Side-chain replacements in a minibinder against a DUF2187 domain-containing protein

The target was a DUF2187 domain-containing protein.

Target sequence: MSNFNGMVTPVVPSDAGKDFAVDTHVTFLVHGQPQTGVVTKQLKNAAVVEIDETQKNNHLMVHSNGVIVINYKQLKKI

Starting binder sequence: NAFEALVAANPTARRAIRIIRREFRRLIRRVKREIRRRGLNVSMADLLTGLNQGLNRIVDRVGDRLGLSDEIKNAINDVVFFERQFSLNDD

This is the structural model for those sequences.
């Protein structure tokens, strides 16, 4: 492999992702707990989401490093 | 949940998930080793993107070999990626 660039390729979102463009605000569940965030990148069937920090999710923010991948079907726009 | 019930009722899906988890764990170890060996700076977003694409390829290969539908393959991809993305720093 020539370098790390071959690991990350351009991706076209599936139809499920058409409503979740970059900068869309979303809500989702992590282990049953509601979270919010902003889409920063679209993958085929999931979005990369930057998680909004709250007073109640410090543990999640530390373990996720503030970033999570969530399937479009589990996202809702807000 | 509905996915766990579907998988429990489908022996082929259970076999596929077992193989996919093993191969994904090996992929994660290989990627971490290469990043360390080459001294690469990789953002968490780029790491998760690459691992998600790698898992997609594993699921396609194993799922197609075992005759799984695209719906089941997508569900497996979601579950396996979700469970592992919070433990990338553990093992």

All structures and binding effects were computed, not measured, and may be mistaken.

With V42→L, T49→D, Q53→D and Q85→V, the binder's predicted engagement was greatly impaired. Originally, V42 met target F4, T49 met target V8 and L43, and Q53 and Q85 hydrogen-bonded to the target backbone at T9 and V69, respectively. The variant had no reliable pose. Carboxylates near nonpolar residues and the loss of the Q85 amide were both plausible costs.

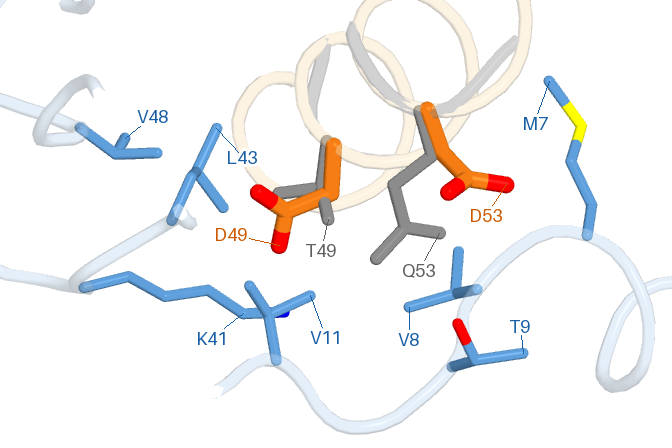
T49→D and Q53→D overlaid on the earlier pose, with old side chains gray, new ones orange and target residues, including V8, T9 and L43, blue. These views use one predicted model apiece and draw its polar contacts as dashes; the text counts only contacts that most of the models share.

The variant carrying V31→S, M44→A, A45→R and Q85→R was predicted to associate far less readily than the starting design. M44 had rested on target N65 and V67, and Q85 on target I68 and V69. No dependable complex emerged, but arginines may have suited this largely nonpolar strand poorly.

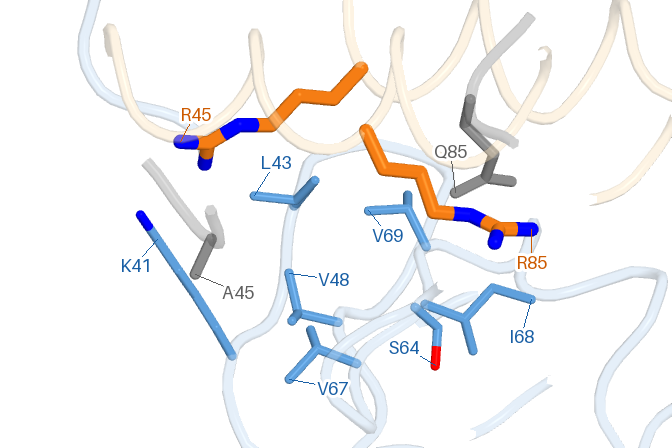
Q85→R and A45→R with target V48, V67, I68 and V69.

N52→M with F81→V left the modelled binder much less able to bind, and its placement uncertain. N52 had contacted target L43, and F81 had covered target V69, which a short valine might not reach.

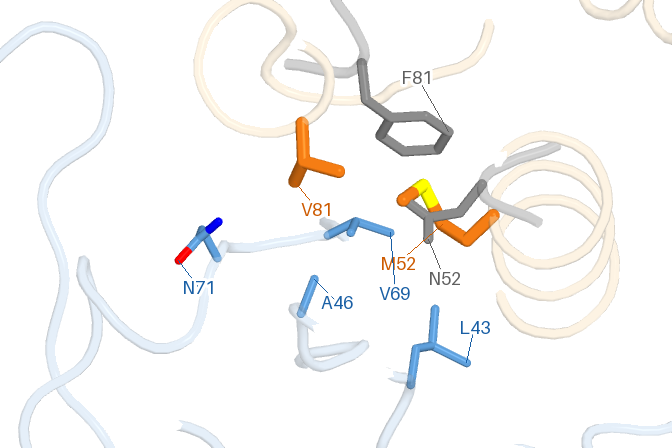
N52→M and F81→V with target L43 and V69.

For R38→M, F82→E, Q85→I and F86→G, computed affinity declined sharply, and no pose could be trusted. F82 had lain against target V30 and I70, and F86 against target V30, L60, S64 and I68. Removing both rings and the Q85 amide probably stripped the binder's fourth helix of much of its hold.

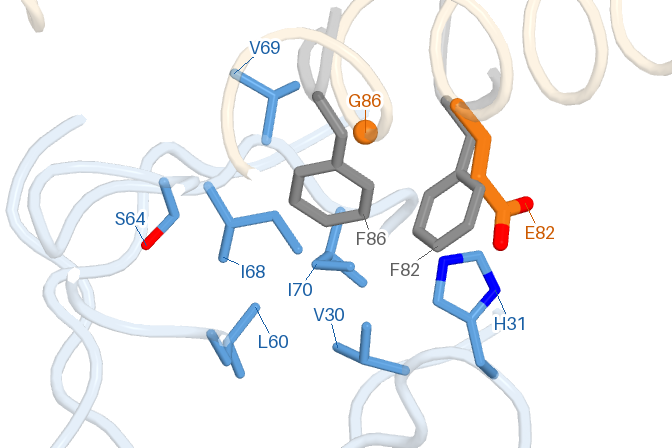
F86→G and F82→E overlaid on the earlier pose, with target V30, L60, I68 and I70.

With V42→F alone, predicted engagement was preserved. This loop residue moved from target F4 to M7, apparently trading one nonpolar contact for another. The starting sequence remained the working design.

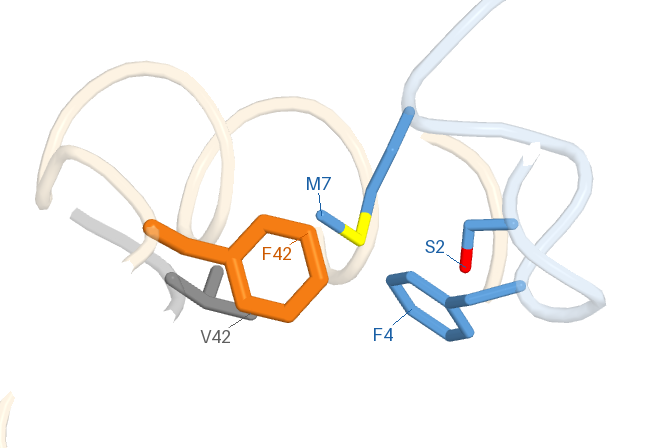
V42→F with target F4 and M7.

The G50→I variant was predicted to associate more readily. Glycine in the binder's third helix had only grazed target M7 and V8, whereas isoleucine nestled against both and reached target F4, which binder I35 now also met. The added side chain probably filled a hydrophobic gap, and this variant became the working design.

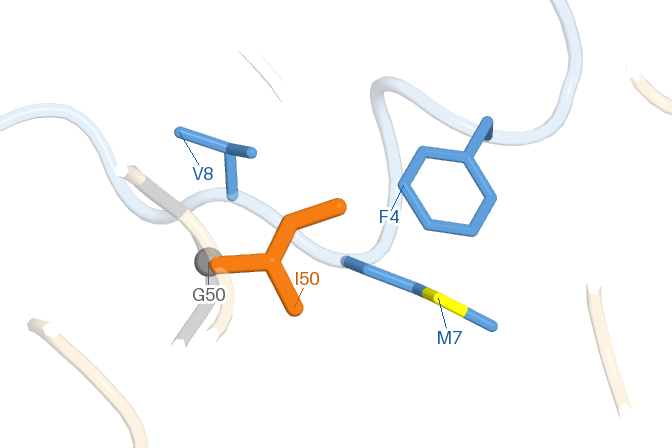
G50→I with target F4, M7 and V8.

A45→G with N52→R was expected to leave the binder far less able to bind. A45 had lightly touched target V48 and V67, and N52 had met target L43. Without a credible pose, a helix loosened by glycine could not be distinguished from a poorly accommodated arginine.

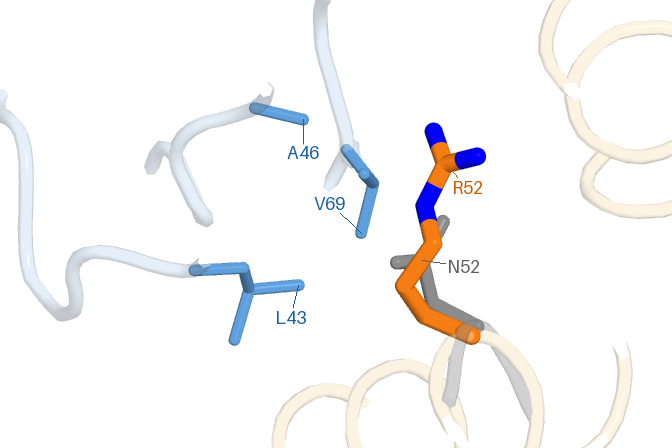
N52→R overlaid on the earlier pose, with target L43, A46 and V69.

For V42→R, L48→I, I50→D and Q53→L, predicted affinity fell steeply. L48 had spanned target V67, I68 and V69, but isoleucine reached only V69. D50 gave up the packing against target F4, M7 and V8, and L53 lost the hydrogen bond to the target T9 backbone. Both nonpolar patches thus seemed less well covered.

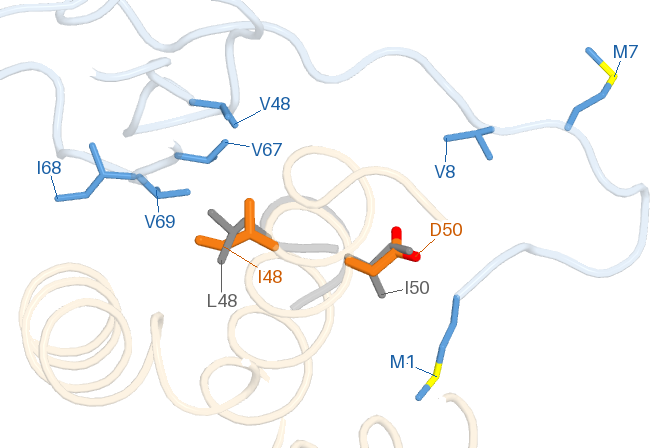
L48→I and I50→D with target M7, V8, V67 and V69.

With F86→D alone, modelled engagement was impaired. Aspartate hydrogen-bonded to target H31 but lost the ring's packing against target V30, H31, L60, S64 and I68, while binder M44 lost contact with target N65 and V67. The polar bond apparently could not repay the lost nonpolar burial.

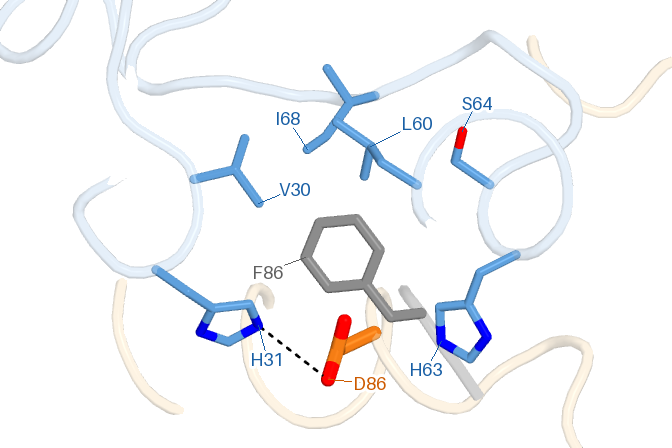
F86→D with target V30, H31, L60 and I68.

The variant combining E34→T, R38→E, M44→A and Q53→M was computed to associate much less readily. T34 gained contact with target F4, and M53 lay against target M7, V8 and V11, but the bond to the target T9 backbone disappeared. A44 scarcely reached target N65 and V67. These losses may have outweighed the new packing.

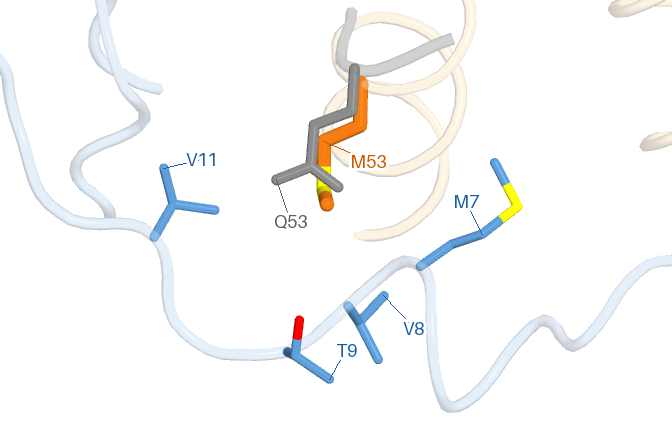
Q53→M with target M7, V8, T9 and V11.

E34→Q, L40→V, F81→I and Q85→I left the binder far less able to bind in the prediction, with no settled pose. L40 had contacted target F4, while F81 and Q85 had converged on target V69. Isoleucine could not reproduce the glutamine's hydrogen bond, and its β-branched shape may have fitted this helix poorly.

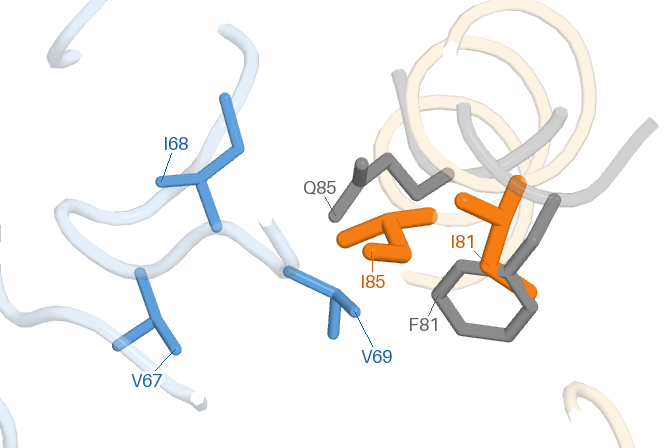
Q85→I and F81→I with target V67, I68 and V69.

For I35→Y, D46→E, Q53→N and F82→N, predicted affinity held steady. Y35 stayed on target F4, and N53 bonded to the target backbone at M7 instead of T9. N82 gave up target V30 and I70, suggesting that the ring was dispensable or its loss offset. The working design was unchanged.

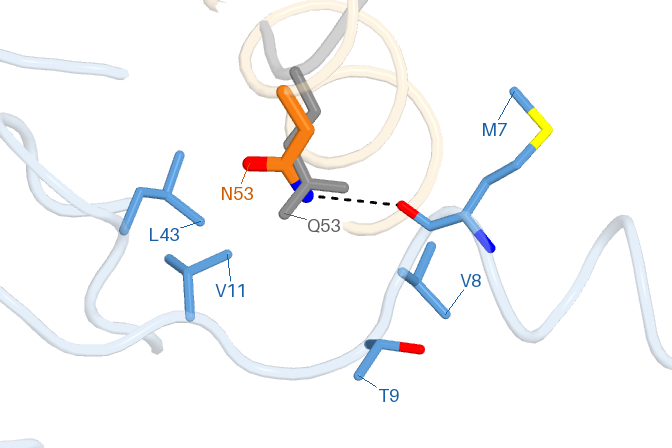
Q53→N with target M7, V8 and T9.

With F3→H, I17→A, N52→D and D78→S, predicted engagement was enhanced. F3 had made no lasting contact, but H3 reached target N71 and Q74. S78 hydrogen-bonded to target Q74, where D78 had bonded to N71. D52 stayed on target L43, position 17 remained off the interface, and binder D46 gained a salt bridge to target K41. Neutral polar partners may have suited the target's amides, although no replacement was tested alone. All four were carried forward.

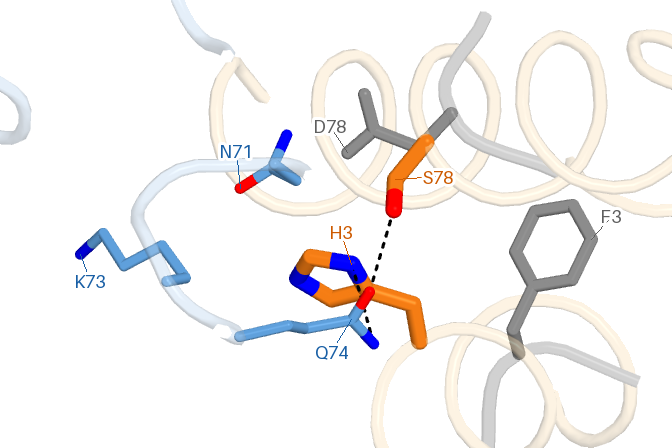
D78→S and F3→H with target N71, K73 and Q74.

The variant with F81→M and F86→L was predicted to associate more readily than this new working design. M81 kept the contact with target V69, while L86 only brushed the target surface around L60 and I68 that F86 had covered. Elsewhere, binder V31 and M44 gained target F4 and V67, respectively, but the D46 salt bridge was lost. The contacts did not clearly explain the improvement. Both replacements were kept.

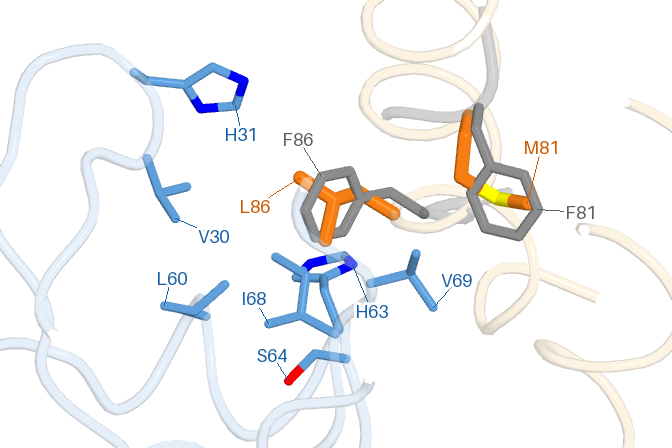
F86→L and F81→M with target L60, H63, I68 and V69.

F82→Y was expected to leave the binder about as able to bind. Tyrosine stayed on target V30 and hydrogen-bonded to the target H31 backbone, but no longer packed against H31 or I70. The exchange appeared even, and F82 was retained.

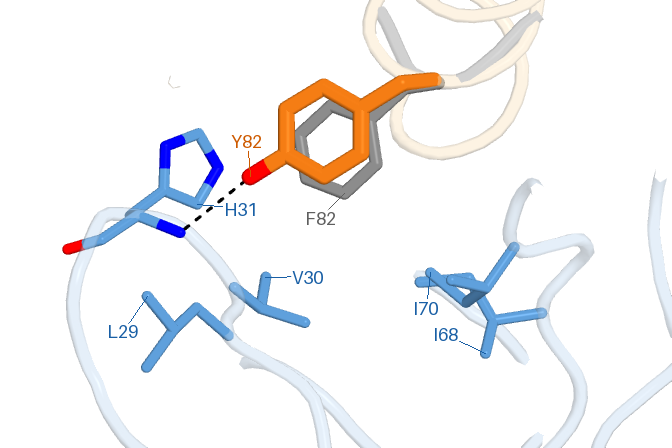
F82→Y with target V30, H31 and I70.

For I35→W, I50→V, S78→I and F82→Y, computed affinity declined greatly. W35 and V50 still met target F4, and I78 still met target N71, but binder H3 lost target N71, K73 and Q74. Because F82→Y alone had been neutral, the other replacements were likelier causes, with I78 perhaps displacing H3.

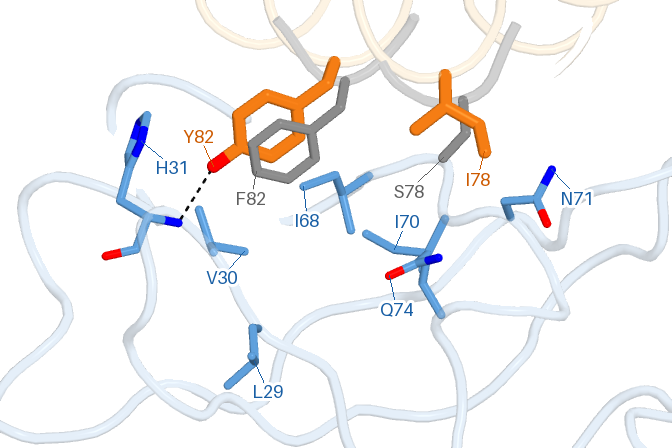
F82→Y and S78→I with target V30, H31, N71 and Q74.

With I35→A and D52→F, predicted engagement was impaired. A35 still touched target F4, and F52 extended beyond target L43 to A46 and V69, but binder Q53 lost its bond to the target T9 backbone. That loss, or the smaller side chain at 35, may have outweighed the added packing.

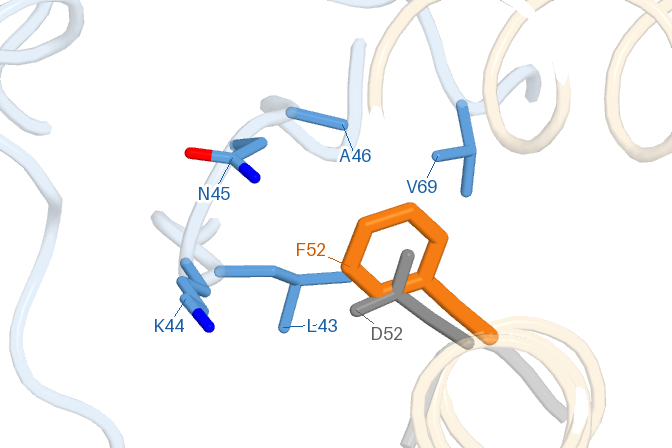
D52→F with target L43, A46 and V69.

The best design overall carried F3→H, I17→A, G50→I, N52→D, D78→S, F81→M and F86→L, and was predicted to bind far better than the start.

Final binder sequence: NAHEALVAANPTARRAARIIRREFRRLIRRVKREIRRRGLNVSMADLLTILDQGLNRIVDRVGDRLGLSDEIKNAINSVVMFERQLSLNDD

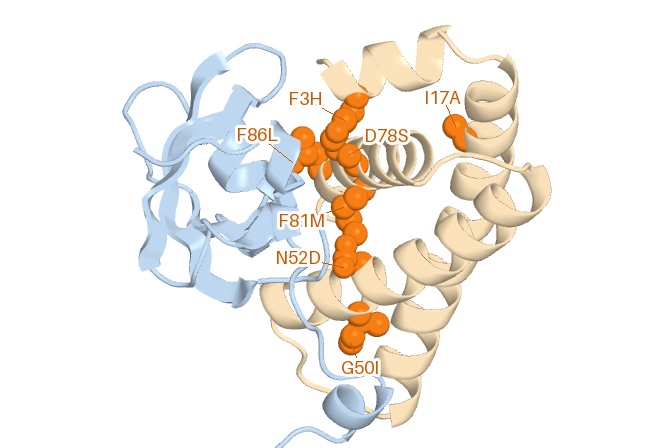
The final complex, with the target pale blue, the binder pale orange and side chains differing from the start as orange spheres.

Overall, the predictions favored hydrophobic cover for two target patches. Binder I50, the only replacement that helped in isolation, joined V31 and I35 around target F4. Binder M44, L48 and M81 covered the target strand from V67 to V69. Beside these patches, the predictions favored amides able to bond to the target backbone, with Q53 at target T9 and Q85 at target V69. Every variant lacking Q85 lost a reliable pose, although each carried other replacements too.

At the edges, the favored binder had polar H3 and S78 near target N71, a small polar residue at 52, and nonpolar leucine or phenylalanine at 86, while position 82 accepted phenylalanine or tyrosine. The predictions argued directly against aspartate at 86. Less certainly, because the evidence came from combined replacements, they disfavored charge at 50, alanine at 44, nonpolar residues at 53, bulky residues at 52 and β-branched residues at 78, 81 and 85.